# Substitutions in a nanobody designed against a bacterial transporter

Target, a bacterial transporter (possibly a single domain): MSEKQSADPMHGMTLEKILQALVEHFGWPELGRRIAIRCFNHEPSIKSSLVFLRRTPWARSQVEALFVEMKTRPQRPAAKDERPRLFVPKPR

Starting nanobody, numbered sequentially like the target: QVQLQESGGGLVQPGGSLRLSCAASGFLDDYAGYYWVRQAPEKGLEWVSVIYLEGNLTYYADSVKGRFTVSRDNAKNTLYLQMNSLKPEDAAQYYCAKYEWINDILRIAVRGQGTQVTVSS

Backbone model:
Amino acid sequence: MSEKQSADPMHGMTLEKILQALVEHFGWPELGRRIAIRCFNHEPSIKSSLVFLRRTPWARSQVEALFVEMKTRPQRPAAKDERPRLFVPKPR
Amino acid sequence: QVQLQESGGGLVQPGGSLRLSCAASGFLDDYAGYYWVRQAPEKGLEWVSVIYLEGNLTYYADSVKGRFTVSRDNAKNTLYLQMNSLKPEDAAQYYCAKYEWINDILRIAVRGQGTQVTVSS
């Protein structure tokens, strides 16, 4: 019982557990829309995504940040949409 | 080993503004998350905001979104938390913390001693 008794949402979380939680909460299609990286959008899997994330600090940062957002915002985002929808096609 | 030191706390009135500083003793790590967290009496530690990589990735807890802005000044190795429209519920000891990935585990690597924000009701 020596773990700090803080409400730190990230304490002790592994990259795999964080990714599993995101996939469970959002599913791959929504996760890939929120974090636009290829491994989430093209034949996604936990294994292939972990390989990419372990060597890609900026992507780990986005995964970490989305996990923090999910843990502090337990609500479904789509039920009450008060923000205008913008379709912005990305240039190649 | 980078050290962090918070400052800029104080007493403000509801609706007021305050800017907290988090001074690092060395260069800020572009791939680490620098978190602002807070602790009010009778509450656990609550996440407030995080900033990554050149200040382009910022995220906020719902309770502060739209009112608080986190930023960084790389020339000064300093992070800021701009707090606007302060409410009594924002009163707390505020800490900045650096998280690092160690063996695929995200851990607090460094945290300051905190700075107190008091909002008169």
């Amino acid at each position: 019982m020596s773990e700090k008794q803080s409400a730190d949402p990230m304490h002790g979380m592994t990259l795999e557990k964080i990714l599993q939680a995101l996939v469970e909460h959002f599913g791959w299609p929504e996760l890939g829309r929120r974090i636009a990286i290829r491994c989430f959008n093209h034949e996604p899997s936990i294994k292939s995504s972990l390989v990419f994330l372990r060597r890609t600090p900026w992507a780990r940062s986005q995964v970490e940040a989305l996990f923090v957002e999910m843990k502090t915002r337990p609500q479904r985002p789509a039920a009450k949409d008060e923000r205008p929808r913008l379709f912005v096609p990305k240039p190649r | 080993q980078v050290q962090l030191q918070e400052s800029g706390g104080g007493l403000v009135q509801p609706g007021g503004s305050l800017r907290l500083s988090c001074a690092a003793s060395g260069f800020l790590d572009d791939y680490a998350g620098y978190y602002w967290v807070r602790q009010a009496p009778e509450k656990g530690l609550e996440w407030v905001s995080v900033i990554y990589l050149e200040g382009n990735l910022t995220y906020y807890a719902d309770s502060v979104k739209g009112r608080f802005t986190v930023s960084r000044d790389n020339a000064k190795n300093t992070l800021y938390l701009q707090m606007n429209s302060l409410k009594p519920e924002d009163a707390a000891q505020y800490y900045c913390a650096k998280y690092e990935w160690i063996n695929d585990i995200l851990r607090i690597a460094v945290r300051g001693q905190g700075t107190q924000v008091t909002v008169s009701s």

All structures and binding changes described here were predicted by computation, and none was observed experimentally.

## p.Tyr52Phe

The CDR2 substitution p.Tyr52Phe ranked higher than the starting design and became the current lead. Tyr52 had rested against target Ser61, Glu64 and Ala65, hydrogen-bonding to Glu64, whereas Phe52 lay against Glu64, Ala65 and Val68. Elsewhere, binder Trp47 gained a backbone hydrogen bond with target Ala7, and binder Trp101 lost its bond to target Glu64. This partly nonpolar helix face may suit a ring without a hydroxyl.

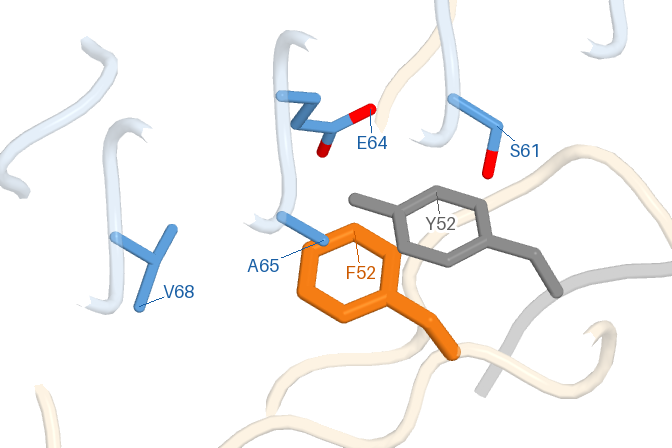
The p.Tyr52Phe site, with the old side chain gray, the new one orange, and target Ser61, Glu64, Ala65 and Val68 blue. Each close-up shows one of several predicted models, with close polar atoms joined by dashes; some don't hold up in repeat predictions, and the text doesn't count them.

## p.Gly55Ile and p.Trp101Phe

Combining p.Gly55Ile in CDR2 with p.Trp101Phe in CDR3 gave a higher-ranking variant, and both were carried forward. Ile55 reached target Gln62, where glycine had made no stable contact. Phe101 kept tryptophan's contacts with target Leu15, Ile18 and Arg60, while binder Trp47 lost target Pro9. Either the added contact or the smaller ring could account for the gain.

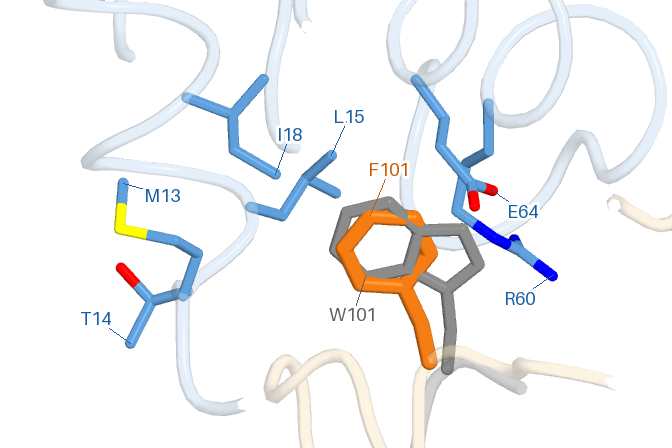
The p.Trp101Phe substitution beside target Leu15, Ile18, Arg60 and Glu64.

## p.Tyr31Met and p.Ile108Ser

With p.Tyr31Met in CDR1 and p.Ile108Ser in CDR3, the variant ranked lower than the current lead and was dropped. Met31 preserved tyrosine's contacts with target Pro57 and Trp58 and added a backbone hydrogen bond to Ser61. Ser108 lacked isoleucine's glancing contact with target His11, and binder Trp47 lost target Asp8. The new bond apparently did not offset losing the ring, the isoleucine or both.

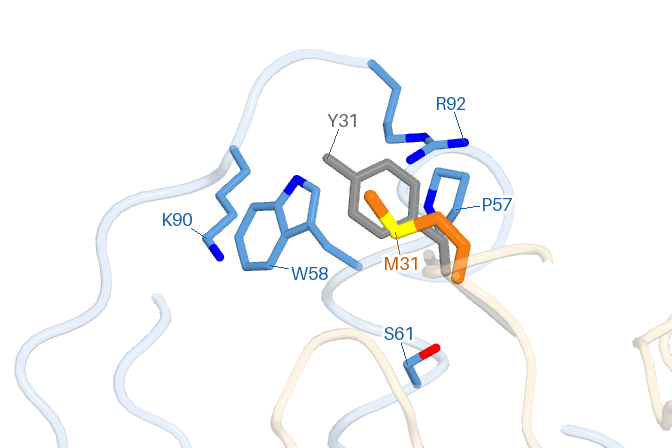
The p.Tyr31Met substitution with target Pro57, Trp58 and Ser61.

## p.Phe52Ile and p.Tyr59Asn

The CDR2 pair p.Phe52Ile and p.Tyr59Asn ranked far lower and was not kept. Ile52 touched target Ser61 and Ala65 but no longer Glu64 or Val68. Tyr59 had covered target Ala65, Val68 and Glu69 and hydrogen-bonded to Glu69; Asn59 offered only a bond to Thr72. Removing both rings probably left this helix poorly covered.

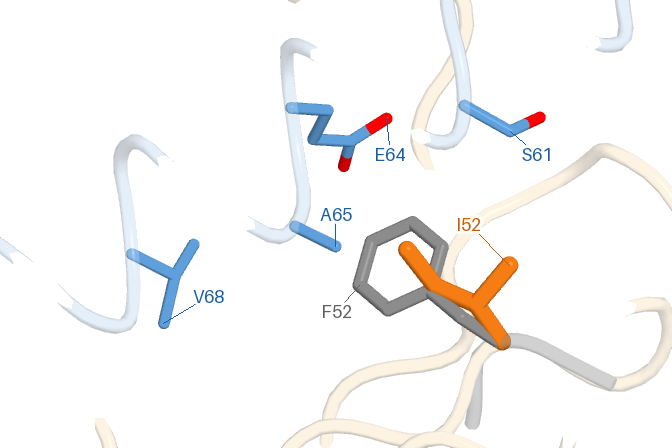
The p.Phe52Ile substitution against target Ser61, Glu64, Ala65 and Val68.

## p.Ala32Gly and p.Tyr35Phe

A variant carrying p.Ala32Gly and p.Tyr35Phe in CDR1 ranked far lower, leaving the current lead unchanged. Phe35 stayed against target Met10 but lost tyrosine's packing and hydrogen bond with Glu64. Binder Gly32 and Gly33 gained backbone bonds to target Ser61 and Glu64, respectively, while binder Tyr59 and Leu106 lost bonds to target Glu69 and Gly12. The missing hydroxyl was a plausible cause, as was added loop flexibility from glycine.

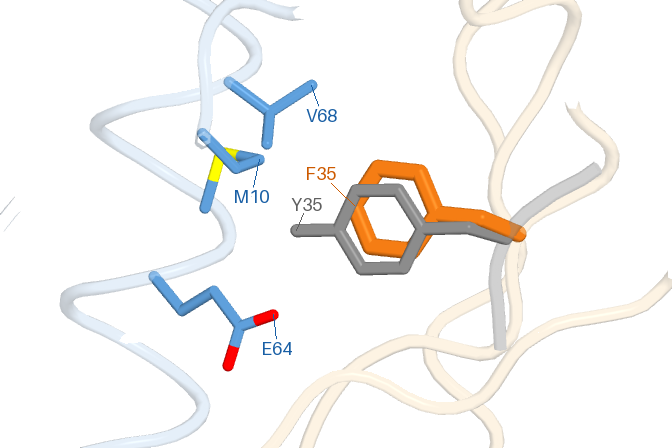
The p.Tyr35Phe substitution near target Met10, Glu64 and Val68.

## p.Tyr31Phe and p.Asp104Tyr

Together, p.Tyr31Phe in CDR1 and p.Asp104Tyr in CDR3 ranked far lower and were discarded. The complex could not be modelled reliably, so the new contacts were unknown. In the current lead, Tyr31 lay against target Pro57 and Trp58, and Asp104 formed a salt bridge with target Arg54 and a backbone hydrogen bond with Leu15. Losing the charge pair seemed the likelier cause, but was not tested alone.

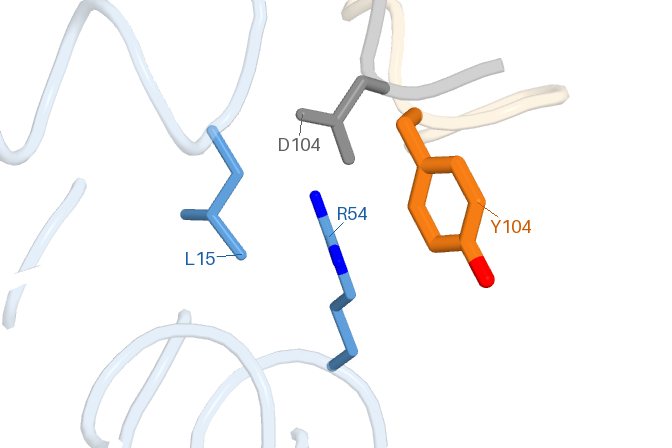
The p.Asp104Tyr site with target Leu15 and Arg54.

## p.Val50Leu and p.Tyr59Leu

Introducing p.Val50Leu and p.Tyr59Leu into CDR2 produced a far lower rank, and neither was retained. Leu50 pressed against target Val68, which valine had only grazed. Leu59 kept target Ala65 and Val68 but lost tyrosine's packing and hydrogen bond with Glu69. The nanobody also shifted, and its Phe52 left target Val68, suggesting crowding by Leu50, a need for the ring at binder position 59, or both.

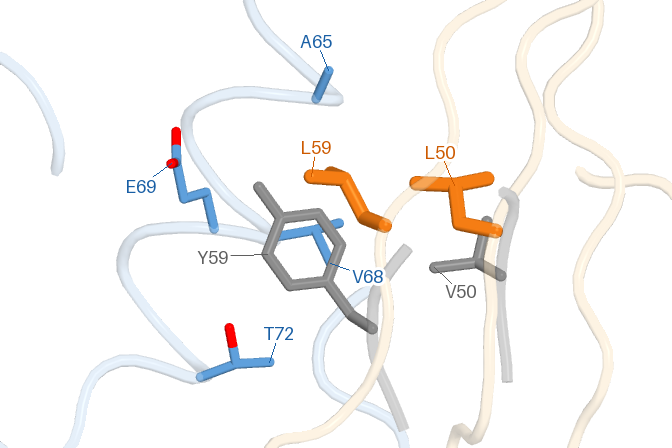
The p.Tyr59Leu and p.Val50Leu substitutions with target Ala65, Val68, Glu69 and Thr72.

## p.Tyr59Phe and p.Ile105Val

The combination of p.Tyr59Phe in CDR2 and p.Ile105Val in CDR3 ranked about level with the current lead and was not adopted. Phe59 still covered target Val68 and Glu69, without the Ala65 contact or the Glu69 hydrogen bond. Val105 met target Gly12 as isoleucine had. Unless the two effects cancelled, the ring at binder position 59 mattered more than its hydroxyl.

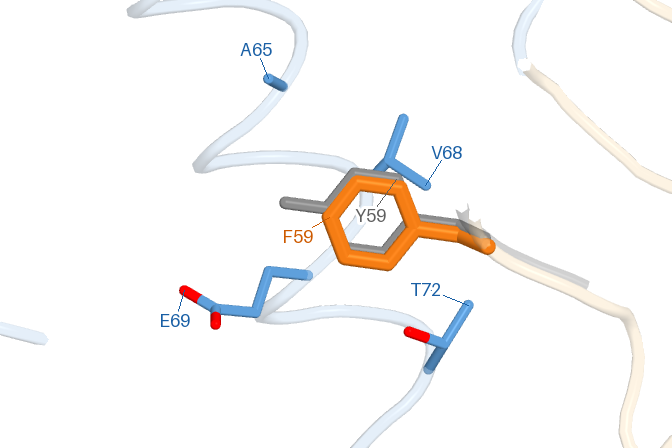
The p.Tyr59Phe substitution beside target Ala65, Val68, Glu69 and Thr72.

## p.Leu57Lys and p.Ala109Ser

With p.Leu57Lys in CDR2 and p.Ala109Ser in CDR3, the variant ranked higher and became the current lead. Neither original residue had a persistent target contact, nor did Ser109, and Lys57 only brushed target Glu69. Attraction between these opposite charges may have helped, but the contacts did not explain the gain.

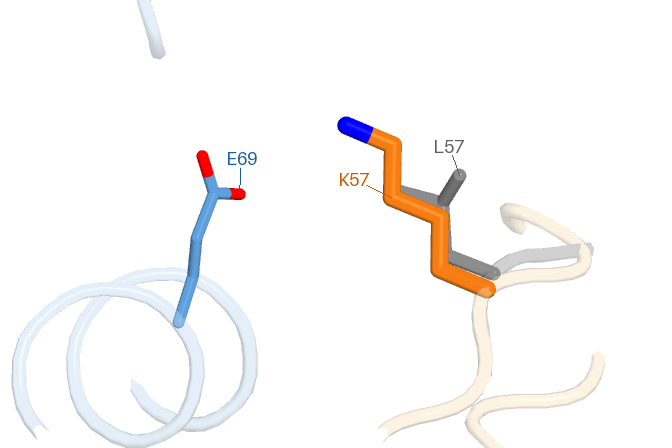
The p.Leu57Lys substitution and target Glu69.

## p.Tyr35Phe and p.Phe52Leu

Pairing p.Tyr35Phe in CDR1 with p.Phe52Leu in CDR2 ranked far lower, so the current lead stood. No dependable binding arrangement was predicted. Tyr35 had touched target Met10 and hydrogen-bonded to Glu64, while Phe52 had covered Glu64, Ala65 and Val68. Altering two partners of target Glu64 at once may have undermined that part of the interface.

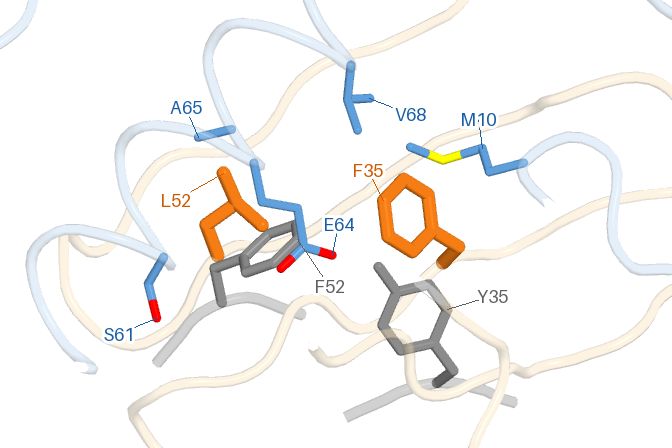
The p.Phe52Leu and p.Tyr35Phe sites with target Met10, Glu64, Ala65 and Val68.

## p.Phe52Leu and p.Glu54Asp

The CDR2 substitutions p.Phe52Leu and p.Glu54Asp ranked far lower and were set aside. Leu52 retained target Glu64 and Ala65 but lost Val68. Asp54 hydrogen-bonded to target Ser61, whereas glutamate had skimmed Trp58 and Gln62, and binder Tyr59 lost its bond to target Glu69. A branched side chain seemed a poor replacement for the flat ring, although Asp54 may have contributed.

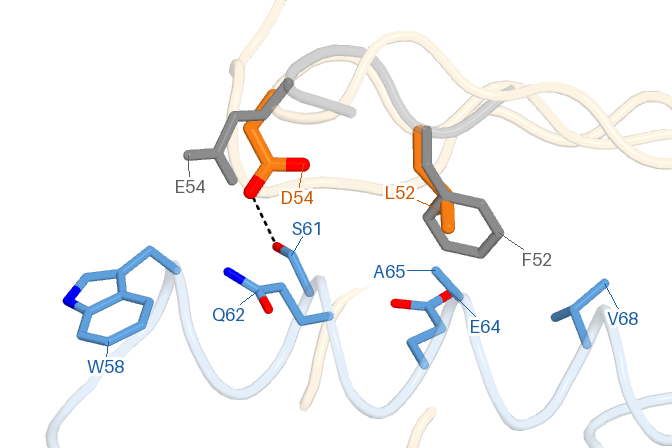
The p.Phe52Leu and p.Glu54Asp substitutions with target Trp58, Ser61, Gln62, Glu64, Ala65 and Val68.

## p.Leu106Phe

On its own, p.Leu106Phe in CDR3 ranked lower and was not kept. Phe106 preserved leucine's contacts with target Met10 and Glu64 and the backbone hydrogen bond with Met13, and also reached Thr14, Leu15, Ile18 and Arg60. However, binder Asp104 no longer packed against target Arg54. The larger ring may have crowded a patch already occupied by binder Phe101.

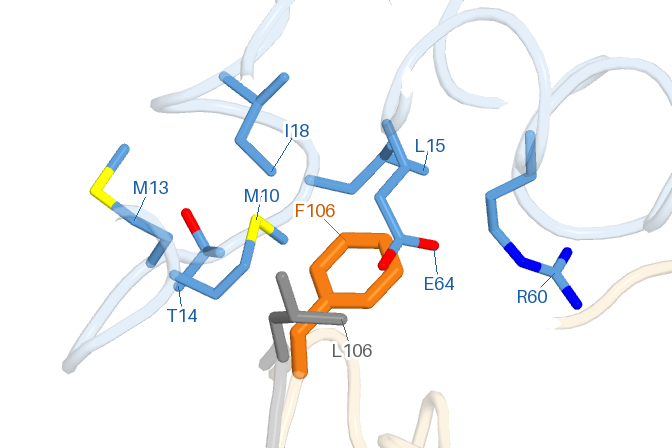
The p.Leu106Phe substitution among target Met10, Met13, Leu15, Ile18, Arg60 and Glu64.

## p.Phe101Arg

The single CDR3 substitution p.Phe101Arg ranked far lower and was rejected. Arg101 formed a salt bridge with target Glu64, but lost phenylalanine's contacts with Leu15 and Ile18 and brought its positive charge close to Arg60. Among other rearrangements, binder Tyr35 switched its hydrogen bond from target Glu64 to Asp8. Lost hydrophobic packing and charge repulsion probably outweighed the salt bridge.

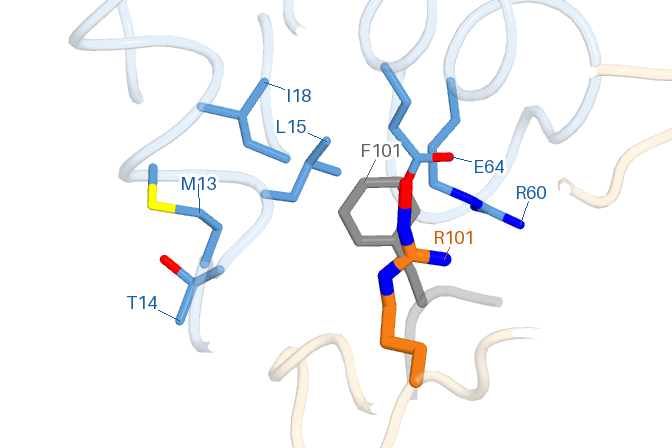
The p.Phe101Arg substitution near target Leu15, Ile18, Arg60 and Glu64.

## p.Phe52Ile and p.Phe101His

A far lower rank followed p.Phe52Ile in CDR2 with p.Phe101His in CDR3, and neither was carried forward. The nanobody's placement was too uncertain to assign contacts. Isoleucine removed the ring facing target Glu64, Ala65 and Val68, and histidine made the ring facing target Leu15, Ile18 and Arg60 smaller and more polar. Either could have disrupted nonpolar packing.

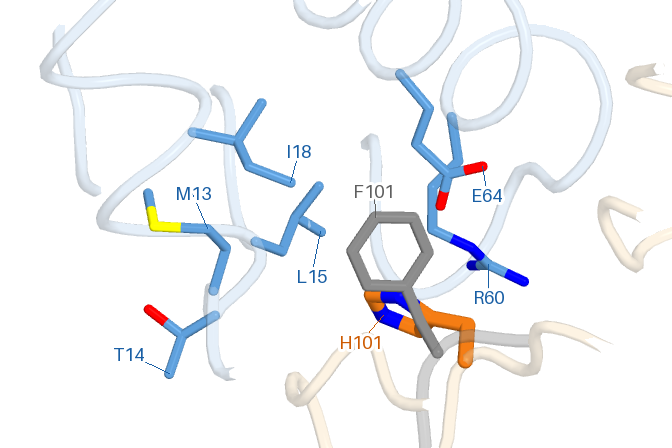
The p.Phe101His site with target Leu15, Ile18, Arg60 and Glu64.

## p.Ile105Leu

After p.Ile105Leu in CDR3, the rank was essentially unchanged, and the current lead was retained. Isoleucine had lightly touched target Met13 and Thr14, whereas leucine settled against Gly12. As with valine earlier, the position appeared to tolerate different aliphatic shapes.

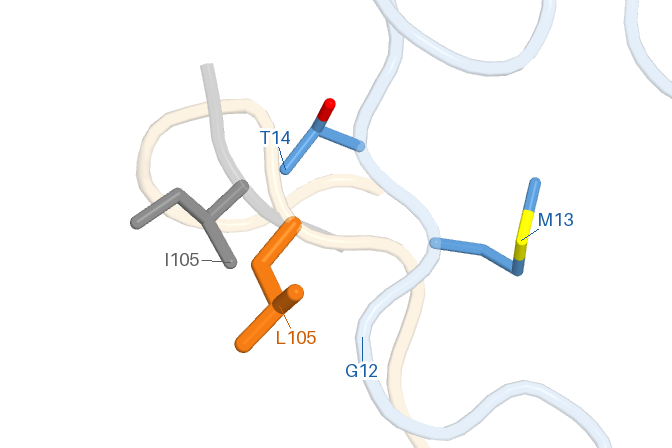
The p.Ile105Leu substitution beside target Gly12, Met13 and Thr14.

## p.Phe101Leu and p.Ile105Glu

The variant with p.Phe101Leu and p.Ile105Glu in CDR3 ranked far lower and was dropped. Leu101 kept target Leu15 and Arg60 but exchanged Ile18 for Arg54. Glu105, like isoleucine, only grazed target Met13 and Thr14. Binder Leu106 picked up target Ile18, and binder Tyr35 lost its bond to target Glu64. Leucine may have filled the site less well, though a cost from the new charge could not be excluded.

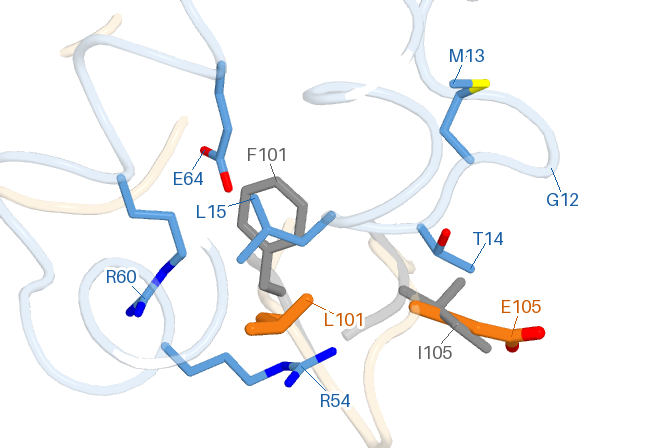
The p.Phe101Leu and p.Ile105Glu substitutions with target Met13, Thr14, Leu15, Arg54 and Arg60.

## p.Phe52Tyr

The CDR2 reversion p.Phe52Tyr ranked lower, so phenylalanine stayed. Tyr52 kept the contacts with target Glu64, Ala65 and Val68 and added a hydrogen bond to Glu64. Contact with Val68 therefore could not alone explain the preference for phenylalanine. Stripping water from the hydroxyl may have cost more than its bond returned.

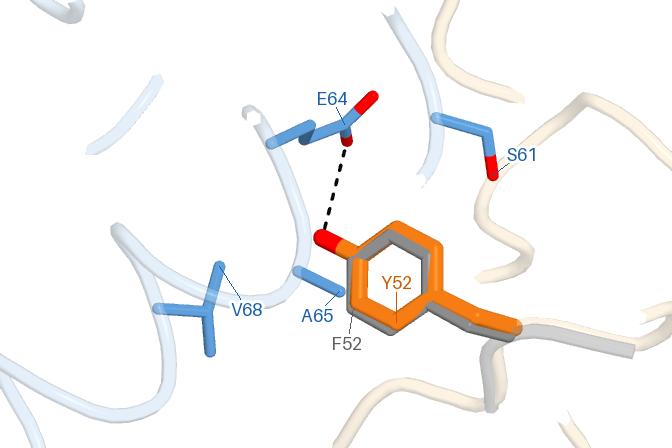
The p.Phe52Tyr substitution against target Ser61, Glu64, Ala65 and Val68.

## Final design: p.Tyr52Phe, p.Gly55Ile, p.Leu57Lys, p.Trp101Phe and p.Ala109Ser

The best design ranked far higher than the starting nanobody, and its interface was predicted with confidence.

Final sequence: QVQLQESGGGLVQPGGSLRLSCAASGFLDDYAGYYWVRQAPEKGLEWVSVIFLEINKTYYADSVKGRFTVSRDNAKNTLYLQMNSLKPEDAAQYYCAKYEFINDILRISVRGQGTQVTVSS

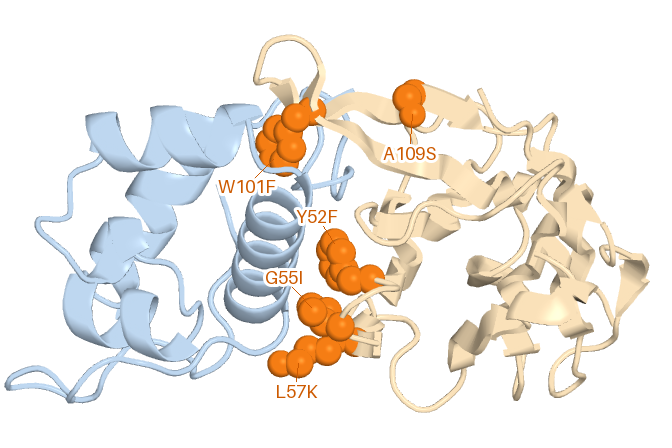
The final complex, with the target pale blue, the nanobody pale orange and the substituted side chains as orange spheres.

The predictions favored aromatic rings at three binder positions: Phe52 against target Glu64, Ala65 and Val68; Phe101 against target Leu15, Ile18 and Arg60; and tyrosine or phenylalanine at 59 against target Val68 and Glu69. They also favored keeping binder Tyr35 bonded to target Glu64 and binder Asp104 paired with target Arg54, although that evidence came from double substitutions. Leucine was preferred to phenylalanine at binder position 106, while 105 accepted several aliphatic residues. Binder Tyr31, Trp47, Ile55 and Tyr99 supplied further contacts whose individual value was not isolated.

The predictions disfavored arginine at binder position 101, a hydroxyl at 52 and, in paired substitutions, histidine at 101 or nonaromatic residues at 52, 59 or 101. Overall, they favored well-fitted rings alongside the existing polar pairs, and extra contacts or hydrogen bonds did not reliably improve predicted binding.